# Substitutions in a minibinder against the nitrite reductase small subunit

The starting design was a helical minibinder of 67 residues, with its first and third helices set against loops of the nitrite reductase (NADH) small subunit from Actinomycetes. All structures and outcomes here were computed, so they are plausible estimates rather than measurements.

Target sequence: MTAVLNATPDTTSGTASPTDLASSRAADPTWVAVCAATDLLPERPVAALVGAQQVAIVRTHDGQLHAVGNRDPFSGAYVLSRGIVGSVGEVPVLISPMFKQAFDLRTGQCLETSGVAVPTYAVRCDGGVVSIALGDRS

Starting binder sequence: SNLPEISREQFHKMKREFLKENPDLKGMSEEEIRKEVRKFFREKFPEGVEEIYIEAFFLVIYEIVFN

Modelled complex:
């Protein structure tokens, strides 16, 4: 059974005042708190609902955080969080459990098929809380 | 275990076949659709398949029917 975390949008970000948010709203993304950093085991992806997007969140073995769309474009199923984390050379990848395509965790691009990619999302960890920015960064 | 793998082509062929065999899915509950999907997989793969195929198949069928 794959768990899906439900995230509540946090438009006020922990470091900004109401005045600062108003003055910068056009440029700043909305950050959504998702989980505690300790909920993310290395190399064990987690699915989360971030706004309207279902996102796969990955902590790689070196501690880096990544977030990609959870939909496998080759099957149409939201299952990338059930995949395997690995690498191809220096490229960190998430391998779909369906048909084994690898997606670059930094860019979302499929390594095997040009022109196929999954969205990526900005991720941060602040005070032990993992947050994801709304909106595709790729 | 060494359960069979389903190719991308077979997965989509099965999807088309399931939809053709079940024209009234919109009138069924989610639980009823899950049962029909599991029956379909038991018939196709008597030895079983990994659960990910069944779960993914159900999710894709559900989206097609209701979205």
């Amino acid at each position: 059974m794959t768990a899906v975390l439900n995230a509540t949008p946090d438009t006020t970000s922990g470091t900004a005042s109401p005045t600062d948010l108003a003055s910068s709203r056009a440029a700043d993304p909305t950050w959504v708190a998702v989980c505690a950093a300790t909920d993310l085991l290395p190399e064990r992806p987690v699915a989360a609902l971030v706004g309207a997007q279902q996102v796969a969140i990955v902590r790689t073995h070196d501690g880096q955080l990544h977030a990609v769309g959870n939909r496998d474009p080759f099957s149409g199923a939201y299952v990338l969080s059930r995949g395997i984390v690995g690498s191809v050379g220096e490229v960190p990848v998430l391998i779909s459990p369906m048909f084994k395509q690898a997606f670059d965790l930094r860019t979302g691009q499929c390594l095997e098929t040009s022109g196929v990619a999954v969205p990526t999302y900005a991720v941060r960890c602040d005070g032990g809380v993992v947050s994801i920015a709304l909106g595709d960064r790729s | 275990s060494n359960l069979p793998e389903i190719s991308r082509e077979q997965f989509h062929k099965m999807k088309r076949e399931f939809l053709k065999e079940n024209p009234d899915l919109k009138g069924m509950s989610e639980e009823e659709i899950r049962k029909e999907v599991r029956k379909f997989f038991r018939e196709k793969f008597p030895e079983g398949v990994e659960e990910i195929y069944i779960e993914a198949f159900f999710l894709v069928i559900y989206e097609i029917v209701f979205n």

On binder helix 1, Arg8 lay against the target's Phe74 and Phe99, Phe11 met its Ser75, Met98 and Phe99, and His12 hydrogen-bonded to its Phe74 backbone. On helix 3, Ile52 touched target Pro97, Tyr53 and Ala56 met target Met98, and Val60 covered target Gly76 and Ala77. Binder Glu55 formed a salt bridge with target Arg82.

Each step made substitutions in the best binder so far, called the parent sequence.

## Step 1: R8L, V60L and E63T

This step replaced Arg8, beside the target's two phenylalanines, Val60, over its Gly76 and Ala77, and Glu63, which grazed its Gly76 and Tyr78. The variant ranked worse. Leu8 kept both aromatic contacts, but Leu60 lost Ala77 and Thr63 brushed only Tyr78. Leucine may have fitted the loop less closely than valine, though the effects could not be separated.

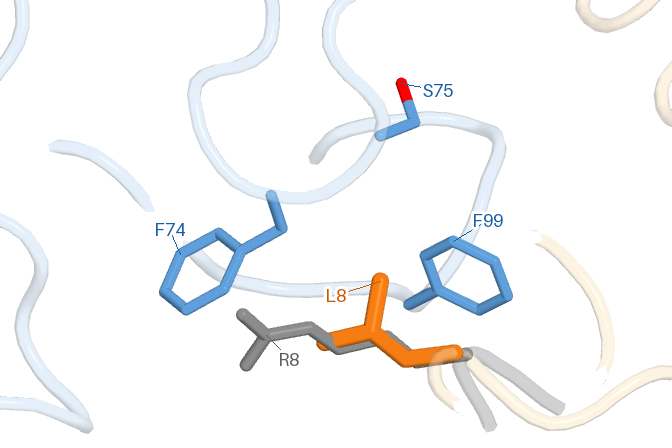
R8L near target Phe74, Ser75 and Phe99, with the old side chain gray, the new one orange and target residues blue. In every panel, a dashed line is a polar contact in that particular model; the description keeps to bonds found in a majority of the models.

## Step 2: R8Y, E55Q and V60M

Arg8 and Val60 changed again, now with Glu55, the partner of target Arg82. The modelled interface deteriorated sharply. Tyr8 still met both phenylalanines, but the salt bridge became a hydrogen bond and Met60 only skimmed target Ser75. Binder His12 lost Ser75, while Ile52 gained target Met98. Lost charge pairing and looser packing may both have contributed.

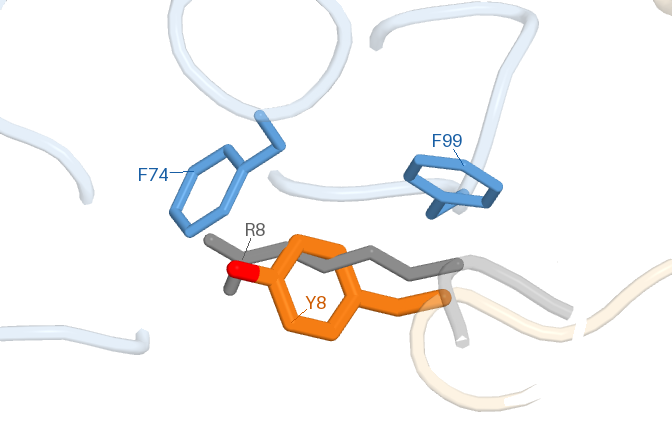
R8Y beside target Phe74 and Phe99.

## Step 3: V60T

Val60, resting on target Gly76 and Ala77, was changed alone to threonine. This was predicted to be very damaging, and the binder could no longer be placed reliably. Threonine has nearly valine's shape but swaps a methyl for a hydroxyl, which suggests a cost for burying a polar group there.

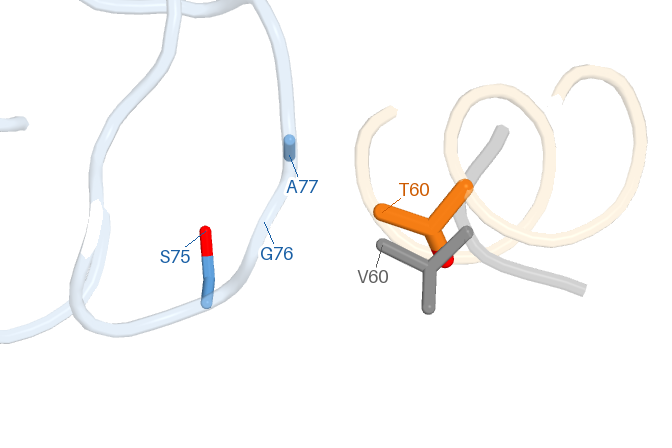
V60T with target Ser75, Gly76 and Ala77.

## Step 4: I52W

Tryptophan replaced Ile52, the helix 3 residue against target Pro97. The design ranked far worse. No dependable bound arrangement emerged, so contacts offered no explanation, but the broad indole ring may have been too bulky.

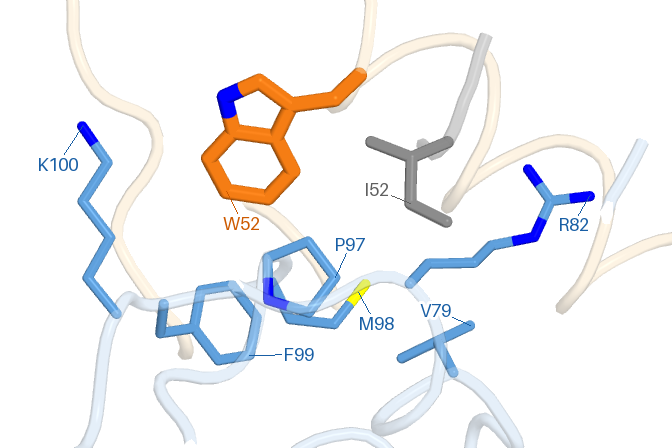
I52W among target Val79, Arg82, Pro97, Met98, Phe99 and Lys100.

## Step 5: R8Q

Arg8, lying on target Phe74 and Phe99, became glutamine. The modelled interface improved, and R8Q entered the parent sequence. Gln8 retained both ring contacts and added a hydrogen bond to target Gln101. Its methylene groups probably supplied the packing while holding the amide at a suitable distance from that partner.

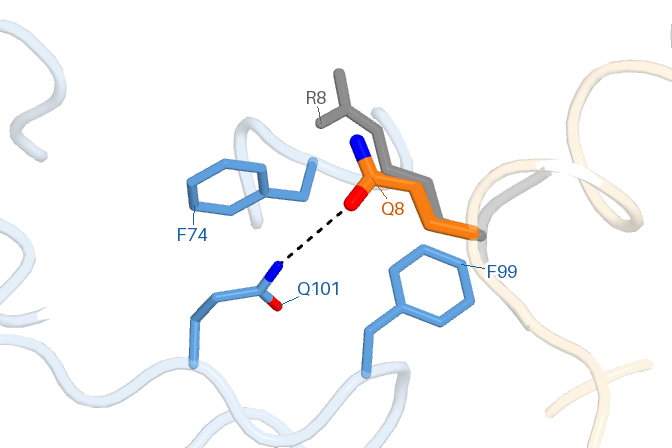
R8Q with target Phe74, Phe99 and Gln101.

## Step 6: F11Y, H12W and E55D

In the parent sequence, Phe11 touched target Ser75, Met98 and Phe99, His12 engaged target Phe74 and Ser75, and Glu55 paired with target Arg82. Replacing all three ranked far worse. Trp12 kept the backbone hydrogen bond and Asp55 the salt bridge, yet neither Tyr11 nor Trp12 held its contact with Ser75. The enlarged aromatic side chains may have seated helix 1 less snugly.

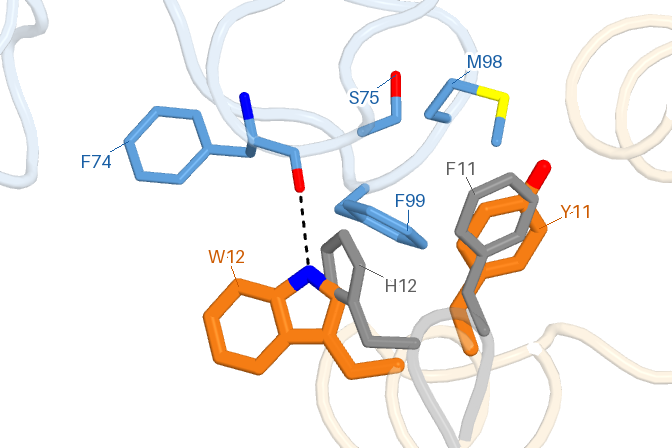
F11Y and H12W near target Phe74, Ser75, Met98 and Phe99.

## Step 7: E31K, R42D and L59Q

Glu31 and Arg42 on helix 2 and Leu59 on helix 3 had no lasting contact with the target. Their joint replacement was predicted to be highly advantageous, and all three substitutions joined the parent sequence.

Gln59 settled against target Ala77 and Tyr78 and hydrogen-bonded to the Tyr78 backbone, while Lys31 and Asp42 stayed unengaged. Loops often leave backbone groups available, and an amide can pair with them where leucine cannot. L59Q was therefore a plausible contributor, but it was never tested alone, and the charge reversals may also have mattered.

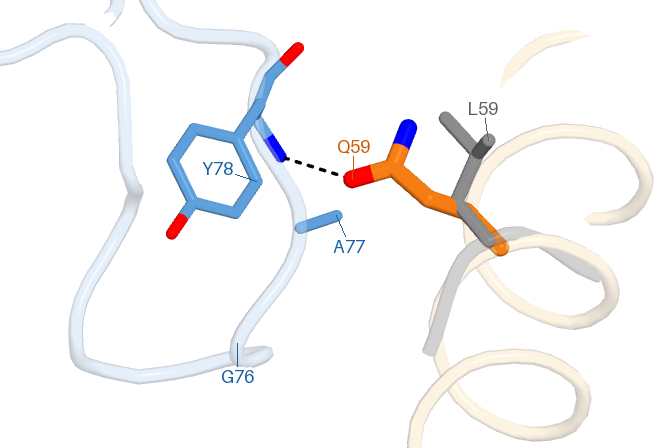
L59Q beside target Gly76, Ala77 and Tyr78.

## Step 8: Q8M, H12T and V60N

Gln8 and His12, hydrogen-bonded to target Gln101 and Phe74 respectively, were exchanged along with Val60, over target Gly76 and Ala77. The result ranked worse. Met8 kept the aromatic packing without the hydrogen bond, Thr12 disengaged, and Asn60 traded valine's packing for a bond to the target's Ser75 backbone.

Elsewhere, Phe11 lost target Ser75 and Gln59 its packing against target Tyr78, although Ile52 gained target Met98. The new contacts apparently did not repay the losses.

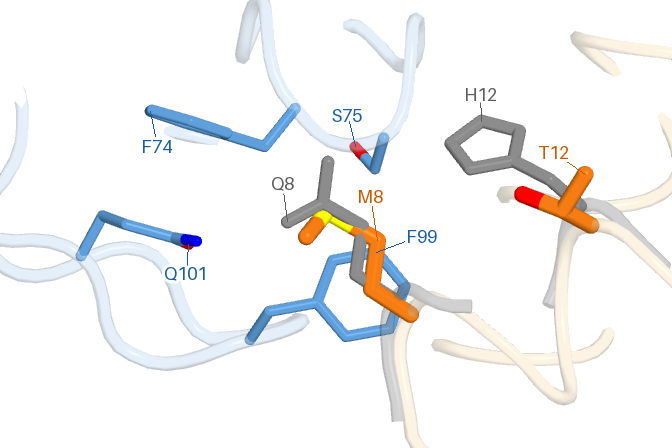
Q8M and H12T with target Phe74, Ser75, Phe99 and Gln101.

## Step 9: S7P, Q8P and M14L

Ser7, in the loop before helix 1, grazed target Phe99, Gln8 met target Phe74, Phe99 and Gln101, and Met14 had no regular target partner. With all three replaced, the modelled interface deteriorated. Pro7 and Leu14 behaved like their predecessors, but Pro8 retained only Phe99, and Gln59 lost its packing against target Ala77 and Tyr78. Proline lacks glutamine's reach and side-chain amide, and consecutive prolines may also have reshaped the start of the helix.

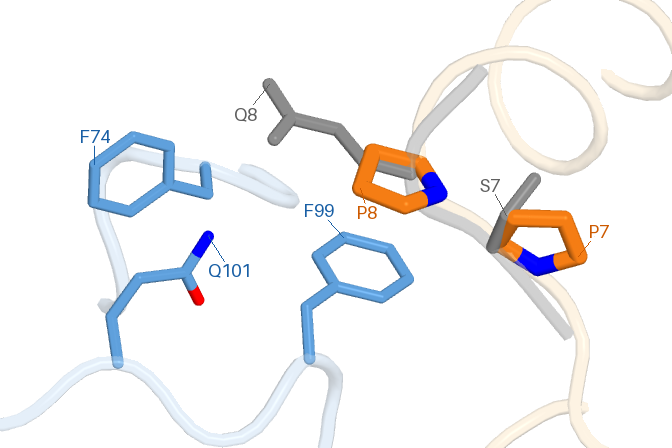
Q8P and S7P near target Phe74, Phe99 and Gln101.

## Step 10: I6K, F11Y and E63L

Loop residue Ile6 lightly touched target Met98 and Phe99, Phe11 sat against both and Ser75, and Glu63 skimmed target Gly76 and Tyr78. The substitutions were predicted to be severely damaging, leaving no trustworthy placement. Added charge and a hydroxyl near the nonpolar Met98 and Phe99 could have been responsible, though no contacts were available to support this.

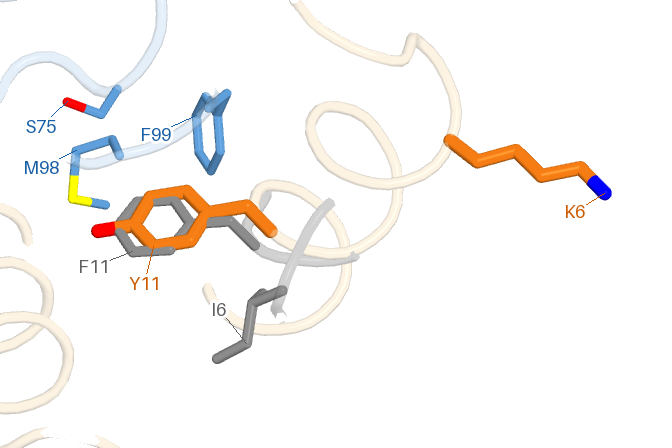
F11Y and I6K, laid onto the earlier design's pose, with target Ser75, Met98 and Phe99.

## Step 11: I6P, A56L and E63L

The lightly engaged Ile6 and Glu63 changed together with Ala56, which lay against target Met98. This variant ranked far worse, and its position on the target was uncertain. Leucine may have overfilled the space at position 56, but E63L, shared with step 10, and I6P could not be excluded.

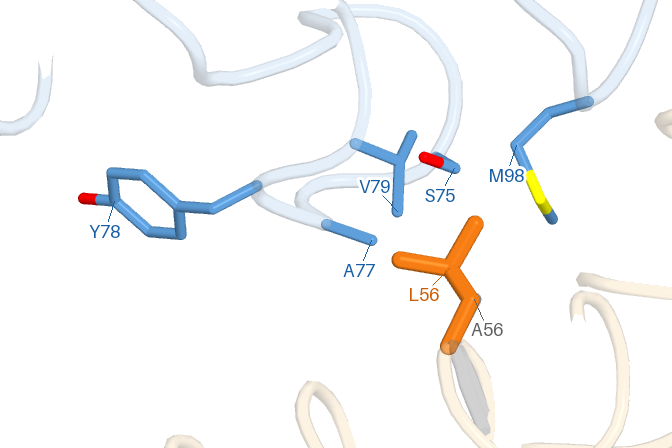
A56L, overlaid on the earlier design's pose, with target Ser75, Ala77, Tyr78, Val79 and Met98.

## Step 12: S7M, Q8L and F11V

Ser7, Gln8 and Phe11 all bordered target Phe99, with Gln8 also bonded to target Gln101. Changing them together was predicted to do great damage. No convincing complex formed. Possibly valine could not fill the space left by the phenyl ring, while leucine could not replace glutamine's hydrogen bond.

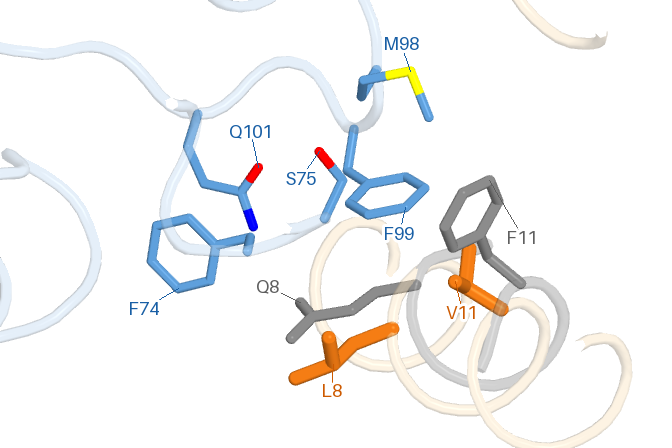
Q8L and F11V, placed on the earlier design's pose, with target Phe74, Ser75, Met98, Phe99 and Gln101.

## Step 13: S7T

Threonine replaced Ser7, at the fringe of target Phe99. The change was predicted to be tolerated, with no clear gain, and the parent sequence stood. Thr7 made the same glancing contact, so its extra methyl probably found little to touch.

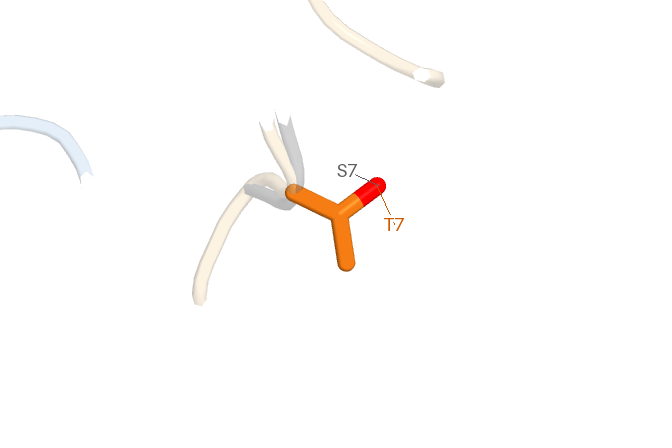
S7T, with no target residue close enough to be drawn.

## Step 14: I52Y

Ile52, which in this parent sequence nestled against target Val79, Arg82 and Pro97, became tyrosine. The modelled interface deteriorated greatly. Tyr52 met target Pro97 and Met98 and hydrogen-bonded to the Pro97 backbone, but it gave up Val79 and Arg82, and binder Gln59 lost target Ala77. Together with I52W, this suggested that the site suits a compact aliphatic side chain better than a large ring, even one that adds a hydrogen bond.

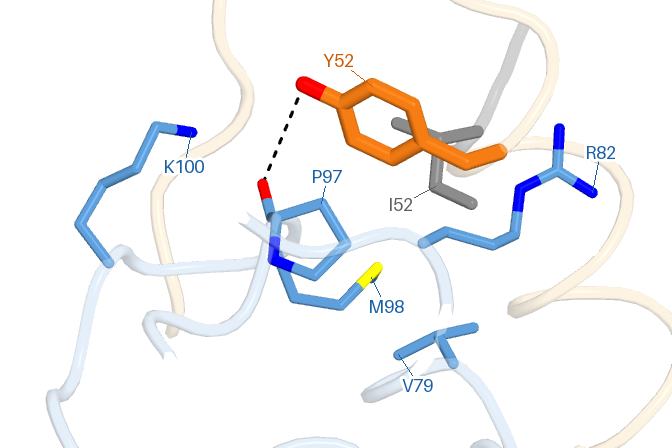
I52Y among target Val79, Arg82, Pro97, Met98 and Lys100.

## Step 15: S7E

Ser7, in faint contact with target Phe99, was changed to glutamate. The ranking hardly moved, and serine was retained. Glu7 also just brushed Phe99, presumably leaving its charge in solvent.

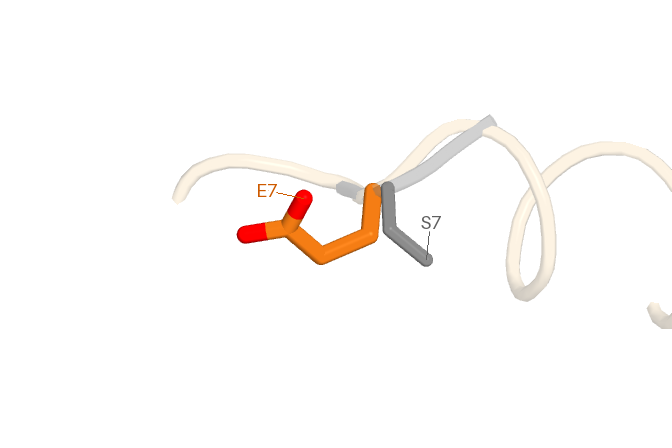
S7E, with no target residue near enough to show.

## Step 16: R38K

Lysine replaced Arg38, a helix 2 residue without persistent target contacts. The variant ranked about level with the parent sequence and was not adopted. Lys38 preserved the positive charge and likewise stayed off the target, which probably explains the neutral result.

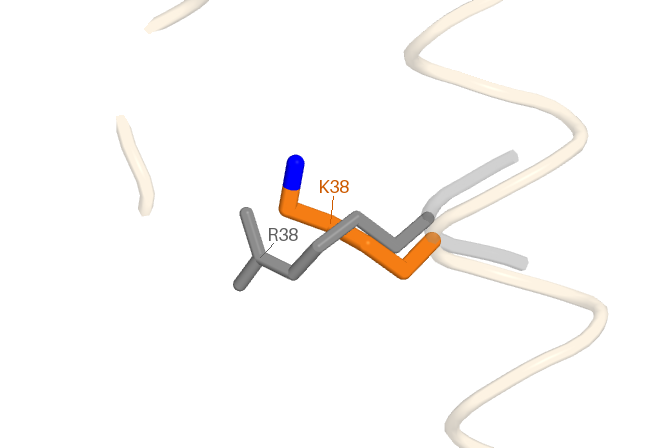
R38K, with no target residue within drawing range.

## Step 17: I6V, Q8S and E55Q

Ile6 grazed target Met98 and Phe99, Gln8 spanned target Phe74, Phe99 and Gln101, and Glu55 paired with target Arg82. Their replacement ranked worse. Val6 kept its light contacts, but Ser8 reached only Phe99, and Gln55 made a hydrogen bond in place of the salt bridge. Serine's shortness and the missing negative charge were both likely costs.

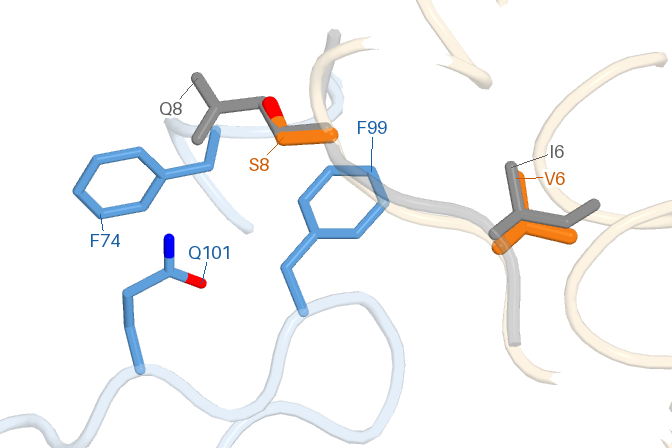
Q8S and I6V near target Phe74, Phe99 and Gln101.

## The resulting design

The best design was the one from step 7, carrying R8Q, E31K, R42D and L59Q. It ranked far better than the start, and its interface was predicted with confidence.

Final binder sequence: SNLPEISQEQFHKMKREFLKENPDLKGMSEKEIRKEVRKFFDEKFPEGVEEIYIEAFFQVIYEIVFN

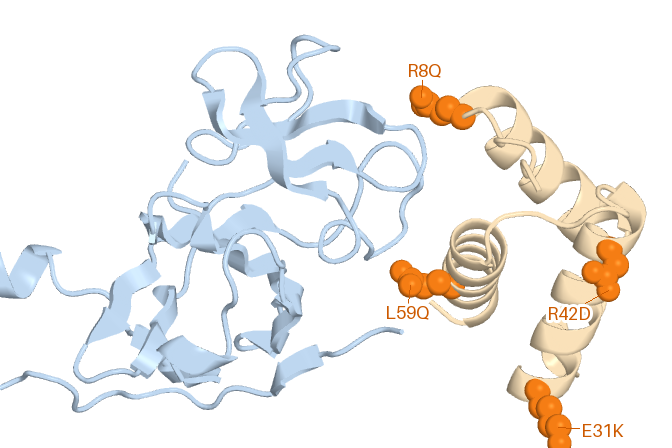
The whole final complex, with the target pale blue, the binder pale orange and side chains that differ from the start as orange spheres.

## What this target wants from a binder

The predictions favored close packing against the target's loops, supported by well-placed polar groups. On binder helix 1, that meant glutamine at position 8 to cover target Phe74 and Phe99 while reaching Gln101, phenylalanine at 11 against target Met98 and Phe99, and histidine at 12 to engage target Phe74 and Ser75.

On helix 3, they favored compact nonpolar side chains at 52, 56 and 60, glutamate at 55 opposite target Arg82, and glutamine at 59 for the target's Tyr78 backbone. The preferences at 11, 12, 55, 56 and 59 rested on combined substitutions, and Tyr53, against target Met98, was never varied. Binder positions 7 and 38 tolerated the single changes tried.

The clearest things to avoid were large aromatic rings at 52 and threonine at 60. Designs that gave up the Arg82 salt bridge or the Gln101 hydrogen bond also ranked worse, as did those that gained a hydrogen bond at the expense of existing packing.